# Designing a minibinder for a Clytia DUF4806 protein

The target is a DUF4806 domain-containing protein from Clytia hemisphaerica, possibly a single domain of it: KEGTQERPSSSKNKDQYPLSEAAFQRKMVKLLLDSKSEIRKNNRQHAENLYNRGAPAKCTTIEQLLQFEKKLDNQEEYNKLIDLFMTVGGKDLRLVIRRMLQLITTNEVLSCINWDGNGDKISFNKKLKNIFQALVACASQKFKTTQENVKTKLQLVLKDAPDREGGL

The starting binder is an 83-residue, four-helix miniprotein: MTEEEAKKLFMKLIKKYGKEFMEGKISAKEAIDNVLNVFSKESKKNLKVIKKYLQKKSDEVEDDDVAMLLSVFIYGVMQMIRQ

The predicted pose of the binder on its target:
């Protein structure tokens, strides 16, 4: 394992005014991550930690995502997904949906999917029904919303995936 | 335990193990595991309060990396509550 080669850090950053919650969050990320120099490594560490604690493995290919979807026919596996999605926070529905999806897959994979399967893409509607059901169930516990509104926001999340890190 | 006490505990642990991480004494994984190990010793009643606090913070954060890290902590606490 690579040693924790840290960037030089300034001790001046130890002066603590009353921290806003946002400042606290940024400091926590900096303190627990090996600087901002390896964004992919940090994302992998979070996914690996979740997996080691029993969460579903993050899908990095469309085939893995489709296999994961099939596993969700099993109630125990579905309940694990619900538990994982329920950890997600955010101020609005679209953000929460995006974060939920990014716990189980990548922007690269999401770039290959849209709702209807147009343009040689995989249909979320036809191929990822268990995942959609879990999204609706968890989003409805967090927001007063409808299945149709979840679908609408999901479509936006999928449309924007090519523009996010790692998207195609 | 109150939510304010849960906040203080979490902040104390992050400060302690974050400092050890920045000093090169432990990895990021070890820092996370050390925090969760402390939580694992709490009663289920207290774990539910800790989860509530962490969830509230997760709703407020704009930074995706922080939100994902909070999801790691929340997931671990949820598993402790369920056994």
């Amino acid at each position: 394992k690579e040693g924790t080669q840290e960037r030089p850090s300034s001790s001046k950053n130890k002066d603590q005014y009353p921290l806003s919650e946002a400042a606290f969050q940024r400091k926590m990320v900096k303190l627990l991550l090996d600087s901002k120099s390896e964004i992919r490594k940090n994302n992998r560490q979070h996914a690996e930690n979740l997996y080691n604690r029993g969460a579903p493995a993050k899908c990095t290919t469309i085939e893995q995502l489709l296999q994961f979807e099939k596993k969700l026919d099993n109630q125990e596996e579905y309940n694990k997904l619900i538990d994982l999605f329920m950890t997600v926070g955010g101020k609005d529905l679209r953000l929460v949906i995006r974060r939920m999806l990014q716990l189980i897959t990548t922007n690269e994979v999401l770039s290959c999917i849209n709702w209807d399967g147009n343009g040689d893409k995989i249909s979320f509607n036809k191929k990822l029904k268990n995942i959609f059901q879990a999204l609706v169930a968890c989003a409805s516990q967090k927001f007063k919303t409808t299945q149709e509104n979840v679908k609408t926001k999901l479509q936006l999340v999928l449309k924007d995936a090519p523009d996010r890190e790692g998207g195609l | 335990m109150t939510e304010e006490e849960a906040k203080k505990l979490f902040m104390k642990l992050i400060k302690k193990y974050g400092k050890e991480f920045m000093e090169g004494k432990i990895s990021a994984k070890e820092a996370i595991d050390n925090v969760l190990n402390v939580f694992s010793k709490e009663s289920k009643k207290n774990l539910k309060v800790i989860k509530k606090y962490l969830q509230k913070k997760s709703d407020e954060v704009e930074d995706d990396d922080v939100a994902m890290l909070l999801s790691v902590f929340i997931y671990g606490v949820m598993q402790m509550i369920r056994q």

The site on the target includes a helical stretch around Phe24 and Met28, a surface running from His46 to Arg53, the region from Asp83 to Lys91, and the basic pair Arg98 and Arg99. All structures and binding effects here come from computation, not experiment.

Substitutions are always in the binder. Each candidate is made from the best design so far, called the parent, and is compared with it.

## The end of helix 3 and the face of helix 4

Candidate 1. Does the Asp59Tyr, Asp63Met variant retain, exceed or fall short of the parent's predicted binding?

Result: It falls far short. In the parent, binder Asp59 ends helix 3 with a hydrogen bond to the backbone of target Gly90, while binder Asp63, in the following loop, only grazes target Val29 and Arg99. The variant cannot be placed reliably on the target. Trading two small acids for larger, neutral side chains may spoil the fit beside a region rich in positive charge.

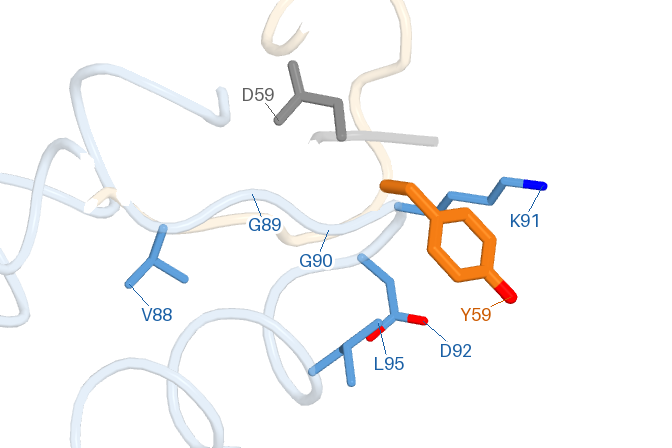
Asp59Tyr laid onto the parent's pose near target Gly89, Gly90 and Lys91, with the old side chain gray, the new one orange and target residues blue. Only one of the repeated predictions is pictured each time, with dashes for its possible hydrogen bonds; only those that persist from model to model count as bonds in the text.

Candidate 2. Is it true that Ser71Leu with Phe73His would leave binding unaffected?

Result: Yes, predicted binding is essentially unaffected. Binder Ser71, in helix 4, hydrogen-bonds to the side chain and backbone of target Thr87. Leucine instead packs against target Leu50, Thr87, Val88 and Leu103, which may repay the lost bonds. Neither residue at binder position 73 makes steady contact. The parent stays.

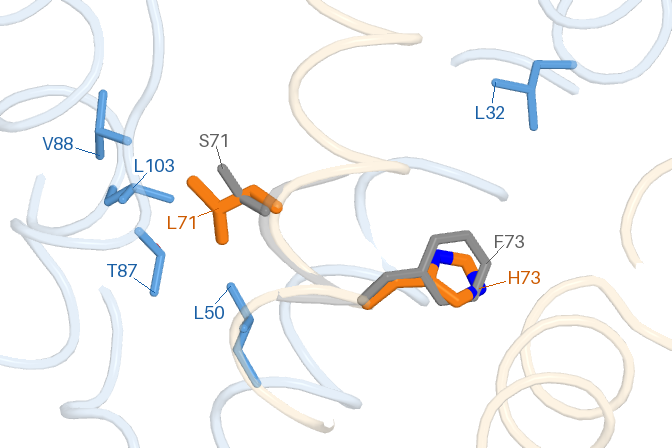
Ser71Leu and Phe73His with target Leu32, Leu50, Thr87, Val88 and Leu103.

Candidate 3. Do Ser71Gly and Tyr75Asp undermine what the parent already does well?

Result: Yes, they are predicted to undermine it. Binder Tyr75, in helix 4, lies against target Leu50, Arg53, Gly54, Ala55, Asp83, Leu84 and Thr87. Aspartate keeps only Thr87, glycine gives up the serine's hydrogen bonds, and the binder shifts. Emptying this largely nonpolar pocket and bringing an acid near target Asp83 are plausible costs, though glycine may also loosen the helix.

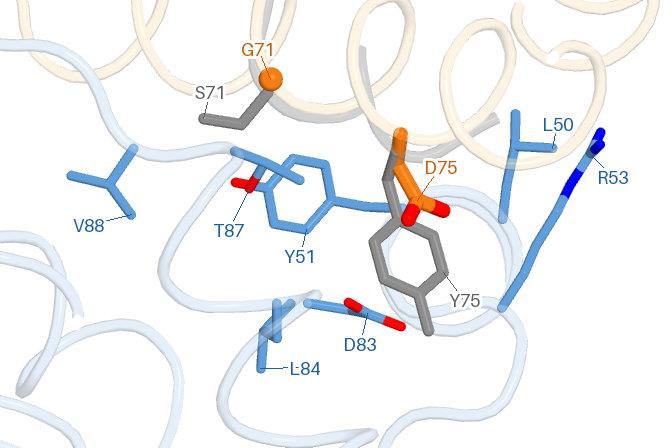
Tyr75Asp and Ser71Gly with target Leu50, Tyr51, Arg53, Asp83, Leu84 and Thr87.

Candidate 4. Does binding get worse or better with Gln55Glu and Tyr75Phe?

Result: Most likely neither, according to the prediction. Phenylalanine fills the same pocket as tyrosine, lacking only the hydrogen bond to the backbone of target Ala55. In helix 3, binder Glu55 loses the glutamine's bond to the backbone of target Met86. Both bonds appear dispensable, suggesting that the ring is what matters at position 75. The parent is unchanged.

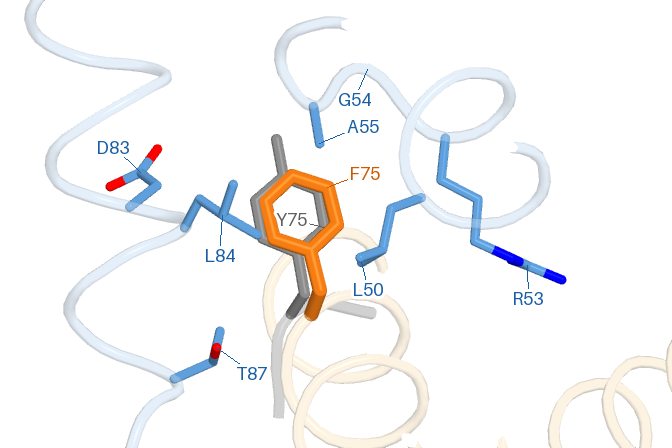
Tyr75Phe among target Leu50, Arg53, Gly54, Ala55, Asp83, Leu84 and Thr87.

## Helix 1 and the edges of the interface

Candidate 5. Does the Ile14Met, Met22Ala variant retain, exceed or fall short of the parent's modelled binding?

Result: It exceeds it and becomes the parent. In helix 1, binder Ile14 rests on target Met28, and binder Met22 on target Leu31. Their replacements only brush this hydrophobic patch, so the contacts do not explain the gain. Methionine and alanine both suit helices, which might help the fold.

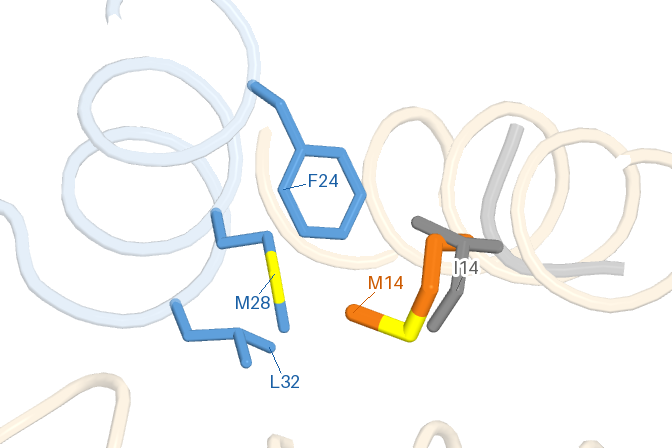
Ile14Met beside target Phe24, Met28 and Leu32.

Candidate 6. Is it true that Asp65Gln with Met80Leu would leave binding unaffected?

Result: No, binding is predicted to rise, and both substitutions are carried forward. Binder Asp65, early in helix 4, lies against target Leu33, a poor partner for a charge. The longer, neutral glutamine reaches target Ile39 and hydrogen-bonds to Asn42. Binder Met14 and Phe73 also settle against target Leu32. Position 80 makes no steady contact with either side chain, but an effect through the binder's fold cannot be excluded.

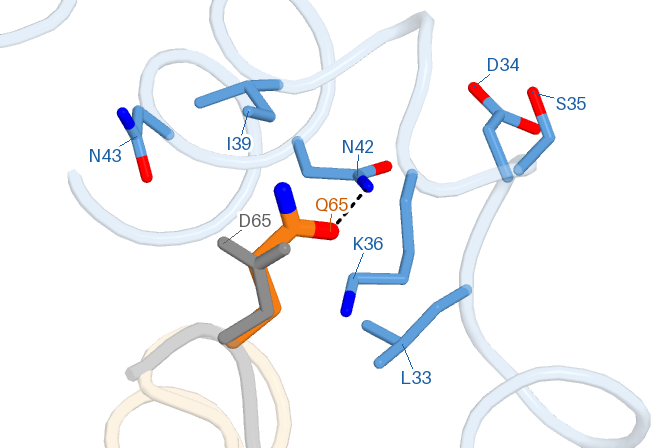
Asp65Gln near target Leu33, Ile39 and Asn42.

Candidate 7. Do Glu20Gln, Asp33Asn and Asn46Asp undermine the parent's hold on the target?

Result: No, the candidate keeps pace in the prediction, and the parent stays. Binder positions 20 and 46 have no steady target contact before or after. Asn33, in helix 2, loses the aspartate's salt bridge to target Arg53. That bridge seems to contribute little, as is common when water competes for the charges.

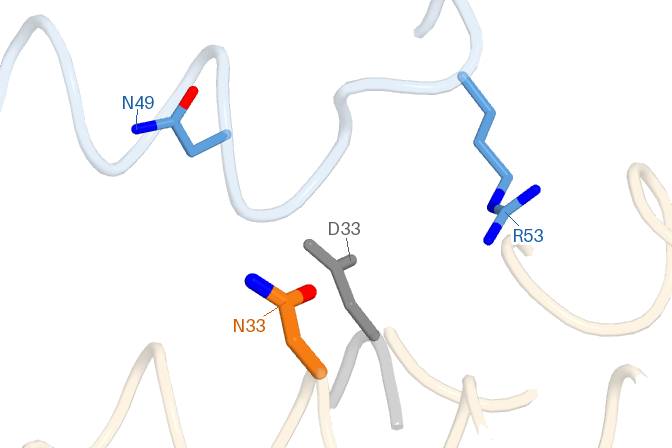
Asp33Asn near target Asn49 and Arg53.

## Helix 3 and the neighbouring helices

Candidate 8. Is binding expected to get worse or better with Gln55Gly and Glu60His?

Result: Much worse, most likely, and no reliable bound arrangement emerges. In this parent, binder Gln55 only skims target Met86 and Thr87, and binder Glu60 sits unfavorably near target Glu21, so the contacts do not account for the loss. Since glutamate is tolerated at 55, one possibility is that glycine destabilizes helix 3, although the histidine could also be responsible.

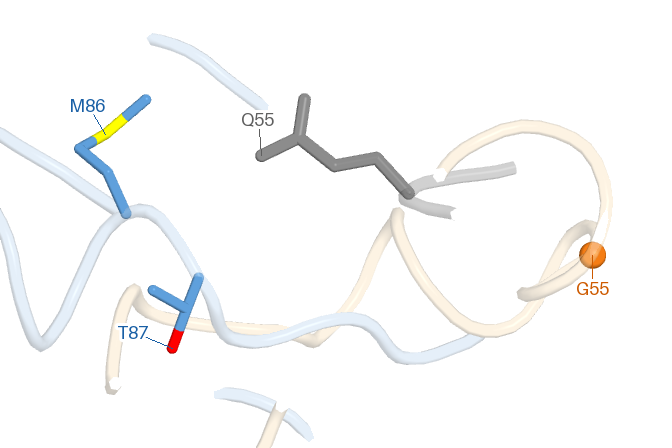
Gln55Gly laid onto the parent's pose beside target Met86 and Thr87.

Candidate 9. Does the Asp59Ser, Gly76Asn variant retain, exceed or fall short of the parent's computed binding?

Result: It falls short by a wide margin. Binder Asp59 here both bonds to the backbone of target Gly90 and forms a salt bridge with target Lys142; serine does neither. In helix 4, Asn76 presses against target Arg53, which glycine scarcely reached, and the binder moves. A lost anchor, new crowding or both could be the cause.

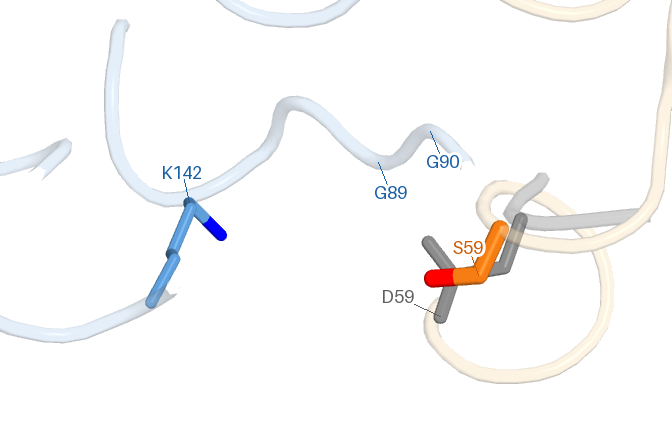
Asp59Ser near target Gly89, Gly90 and Lys142.

Candidate 10. Is it true that Ala22Ile, Asp59Lys and Ala67Ser would leave binding unaffected?

Result: No, predicted binding drops. Binder Ile22 gains packing against target Leu31, and Ser67 rests on target Arg99 as alanine does. Binder Lys59, however, loses the links to target Gly90 and Lys142 and puts a positive charge near target Lys91. This reversal is the likeliest cause, though it is not tested alone.

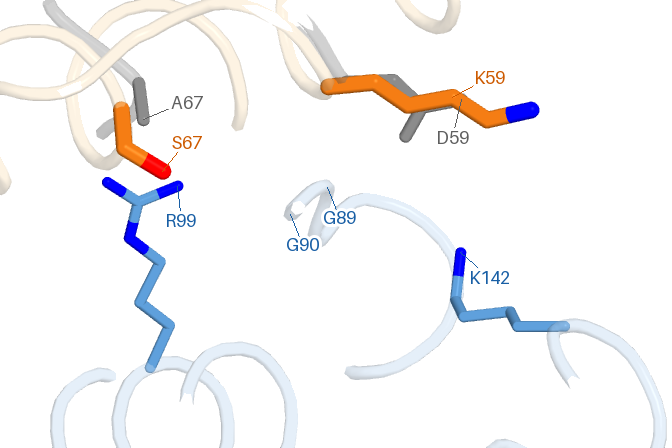
Asp59Lys and Ala67Ser with target Gly89, Gly90, Arg99 and Lys142.

Candidate 11. Do Ala28Gln, Lys57Leu and Met68Glu undermine what the parent does well?

Result: No, they are predicted to build on it, and all three pass into the new parent. In helix 2, where alanine makes only glancing contact, Gln28 hydrogen-bonds to target Asn49 and the backbone of Leu32. In helix 3, Leu57 packs against target Gln25, whereas lysine lay on Phe24. In helix 4, Glu68 keeps methionine's packing against target His46 and Leu103 and adds a hydrogen bond to His46. Adding polar bonds while keeping packing may explain the gain, but no single substitution can be credited.

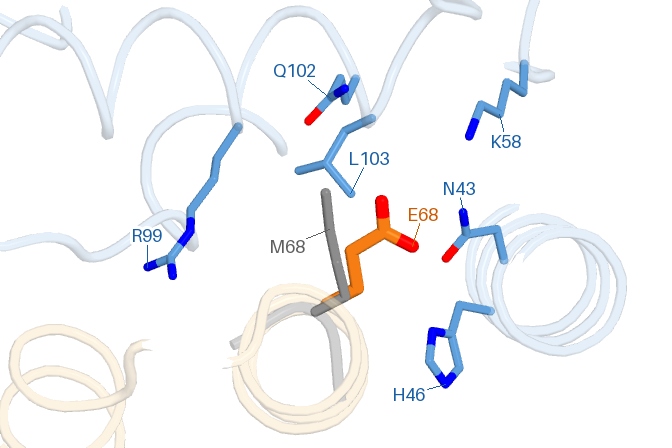
Met68Glu near target His46, Lys58, Arg99 and Leu103.

## Helix 4 and the contacts around it

Candidate 12. Does binding get worse or better with Asp33Glu and Ser71Met?

Result: Worse, the prediction suggests. Binder Glu33 preserves the salt bridge to target Arg53. Met71 exchanges the serine's hydrogen bonds for packing against target Thr87, Val88, Arg99 and Leu103, while binder Ala67 and Glu68 lose their packing on target Arg99 and Leu103, respectively. Leucine is tolerated at 71 in an earlier parent, so the trouble may be methionine's longer reach displacing its neighbours.

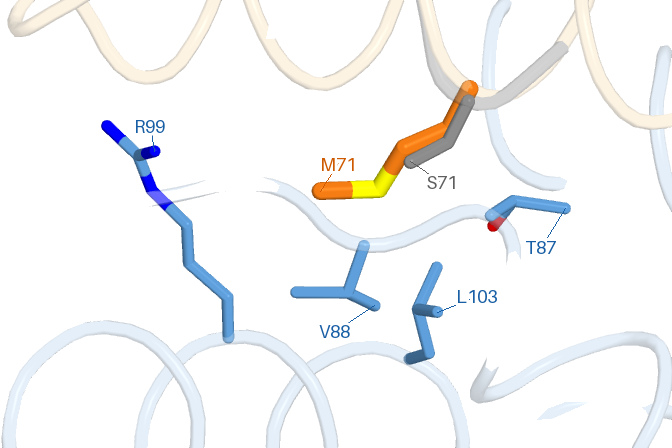
Ser71Met among target Thr87, Val88, Arg99 and Leu103.

Candidate 13. Does the Tyr53Phe, Tyr75Glu variant retain, exceed or fall short of the parent's predicted binding?

Result: It falls far short. Binder Tyr53, in helix 3, packs against and hydrogen-bonds to target Gln25, contacts that phenylalanine loses. Binder Glu75 hardly engages the pocket that tyrosine fills, and the pose changes. As with aspartate, an acid seems a poor replacement for this ring, though the change at 53 may add to the loss.

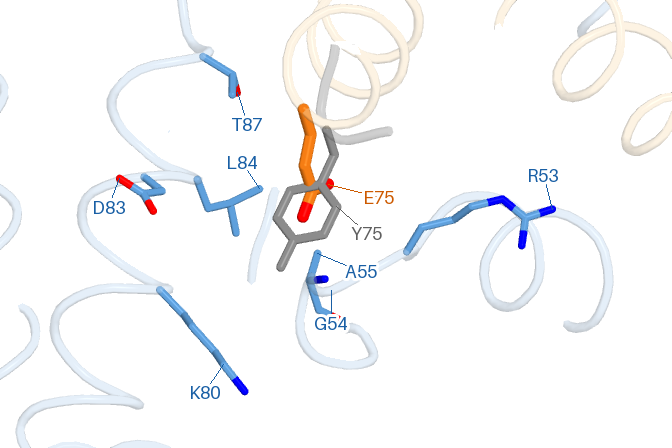
Tyr75Glu near target Arg53, Ala55, Asp83, Leu84 and Thr87.

Candidate 14. Is it true that Asp59Glu with Ile74Thr would leave binding unaffected?

Result: No, modelled binding drops. Binder Glu59 keeps the bond to the backbone of target Gly90 and adds packing on Gly89, and binder Thr74 still touches target Thr87. Farther away, binder Lys7 loses target Glu21 and Gln25, and binder Phe10 loses target Val29. The local contacts offer no clear explanation; the longer acid or the less hydrophobic threonine may subtly alter how the binder sits.

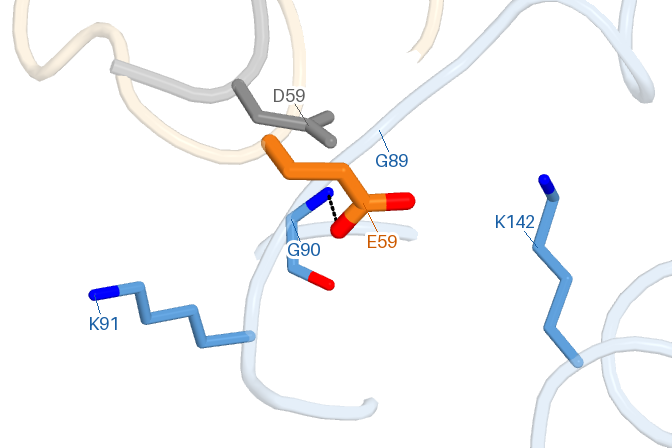
Asp59Glu beside target Gly89, Gly90, Lys91 and Lys142.

Candidate 15. Do Asp33Asn, Leu69Phe and Val72Tyr undermine the parent's hold?

Result: Yes, they are predicted to weaken it. Binder Leu69 fits among target Val29, Leu32, Leu33 and His46, but phenylalanine keeps only Leu32. Binder Val72 sits on target His46 and Leu50, whereas tyrosine meets Tyr51 and Leu103 as the binder shifts. Asn33 again loses the bridge to target Arg53, a loss tolerated earlier, so excess bulk in helix 4 is the more plausible cause.

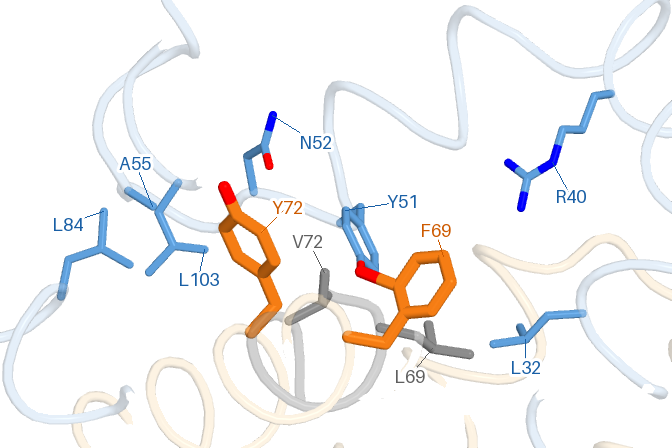
Val72Tyr and Leu69Phe with target Leu32, Tyr51 and Leu103.

Candidate 16. Is binding expected to get worse or better with Met14Leu and Leu36Phe?

Result: Most likely neither, so the parent stays. Binder Leu14 covers target Met28, Val29 and Leu32, just as methionine now does. In helix 2, Phe36 takes over leucine's packing against target Arg53. Both positions appear to accept another nonpolar side chain that covers the same surface.

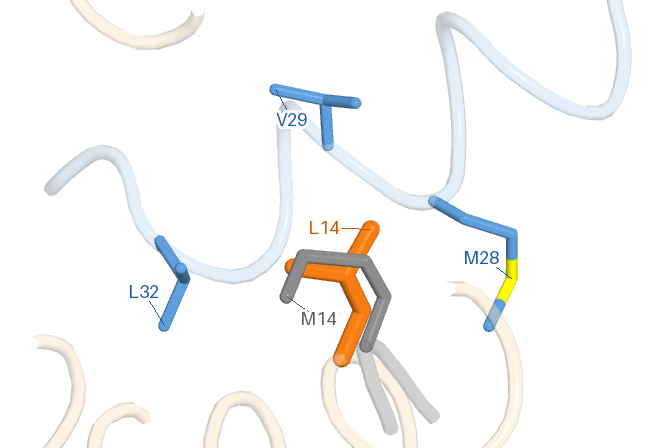
Met14Leu against target Met28, Val29 and Leu32.

Candidate 17. Does the Leu36Lys, Asp64Ile variant retain, exceed or fall short of the parent's computed binding?

Result: It falls short. Binder Asp64, at the start of helix 4, forms salt bridges with target Arg98 and Arg99, while isoleucine merely leans on Arg99. Binder Lys36 gives up most of the contact with target Arg53 and brings a like charge near it. Both changes plausibly suit the target's arginines less well.

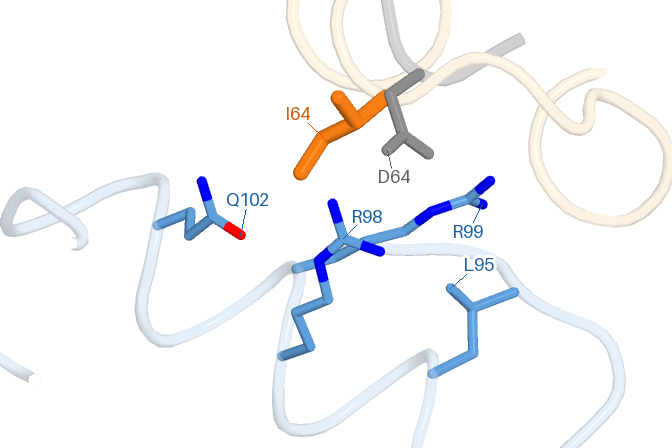
Asp64Ile near target Leu95, Arg98, Arg99 and Gln102.

Candidate 18. Is it true that Glu68Asn with Arg82His would leave binding unaffected?

Result: No, binding is predicted to drop. Binder Asn68 loses target His46 and only grazes Leu103. Methionine and glutamate both pack against these residues, so asparagine may simply be too short. At the end of helix 4, His82 also loses the arginine's salt bridge to target Asp83, and the two effects cannot be separated.

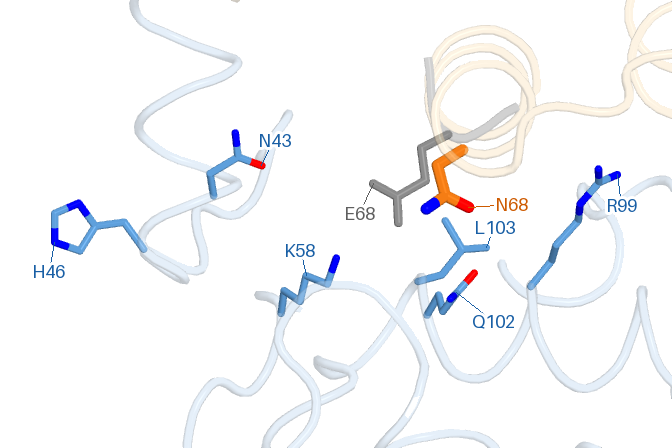
Glu68Asn near target His46, Arg99, Gln102 and Leu103.

## The whole interface

The best design is candidate 11, which carries Ile14Met, Met22Ala, Ala28Gln, Lys57Leu, Asp65Gln, Met68Glu and Met80Leu. It is predicted to bind far better than the starting design, with a confidently modelled interface.

Its sequence is: MTEEEAKKLFMKLMKKYGKEFAEGKISQKEAIDNVLNVFSKESKKNLKVIKKYLQKLSDEVEDDQVAELLSVFIYGVMQLIRQ

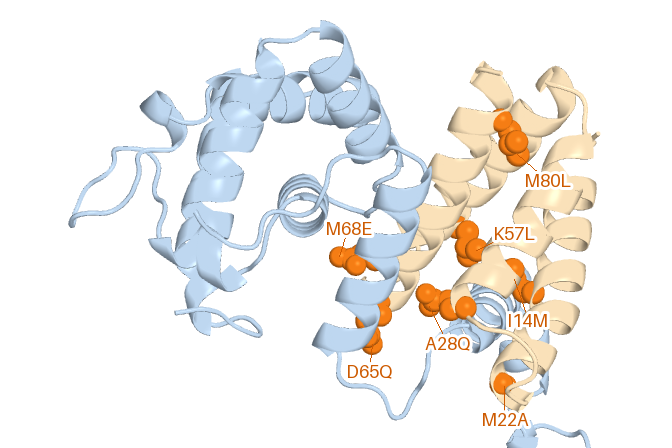
The final complex, with the target pale blue, the binder pale orange and side chains that differ from the start as orange spheres.

## What the target wants from a binder

Because the substitutions come in groups, preferences at single positions remain inferences. The predictions favor a closely fitted helix 4. Binder position 75 wants an aromatic ring, tyrosine or phenylalanine, in the pocket between target Leu50 and Leu84. Leu69 and Val72 supply compact nonpolar packing, and position 71 accepts serine or leucine beside target Thr87. Position 68 favors a side chain long enough to reach target His46, with glutamate adding a hydrogen bond.

Around this core, the predictions favor aspartate at binder position 59 for the target's Gly90 loop, and at 64 for target Arg98 and Arg99. Glutamines at binder positions 28 and 65 reach target Asn49 and Asn42, while binder Tyr53 and Leu57 cover target Gln25. Nonpolar side chains suit binder position 14, against target Met28, Val29 and Leu32, and position 36, against target Arg53. The salt bridge from binder Asp33 appears optional.

The predictions argue against acids at binder position 75, large rings at 69 and 72 together, methionine at 71, a short side chain at 68, glycine at 55 or 71, asparagine at 76, and lysine facing the target's basic residues. Every candidate that replaces binder Asp59, even with glutamate, is predicted to bind less well.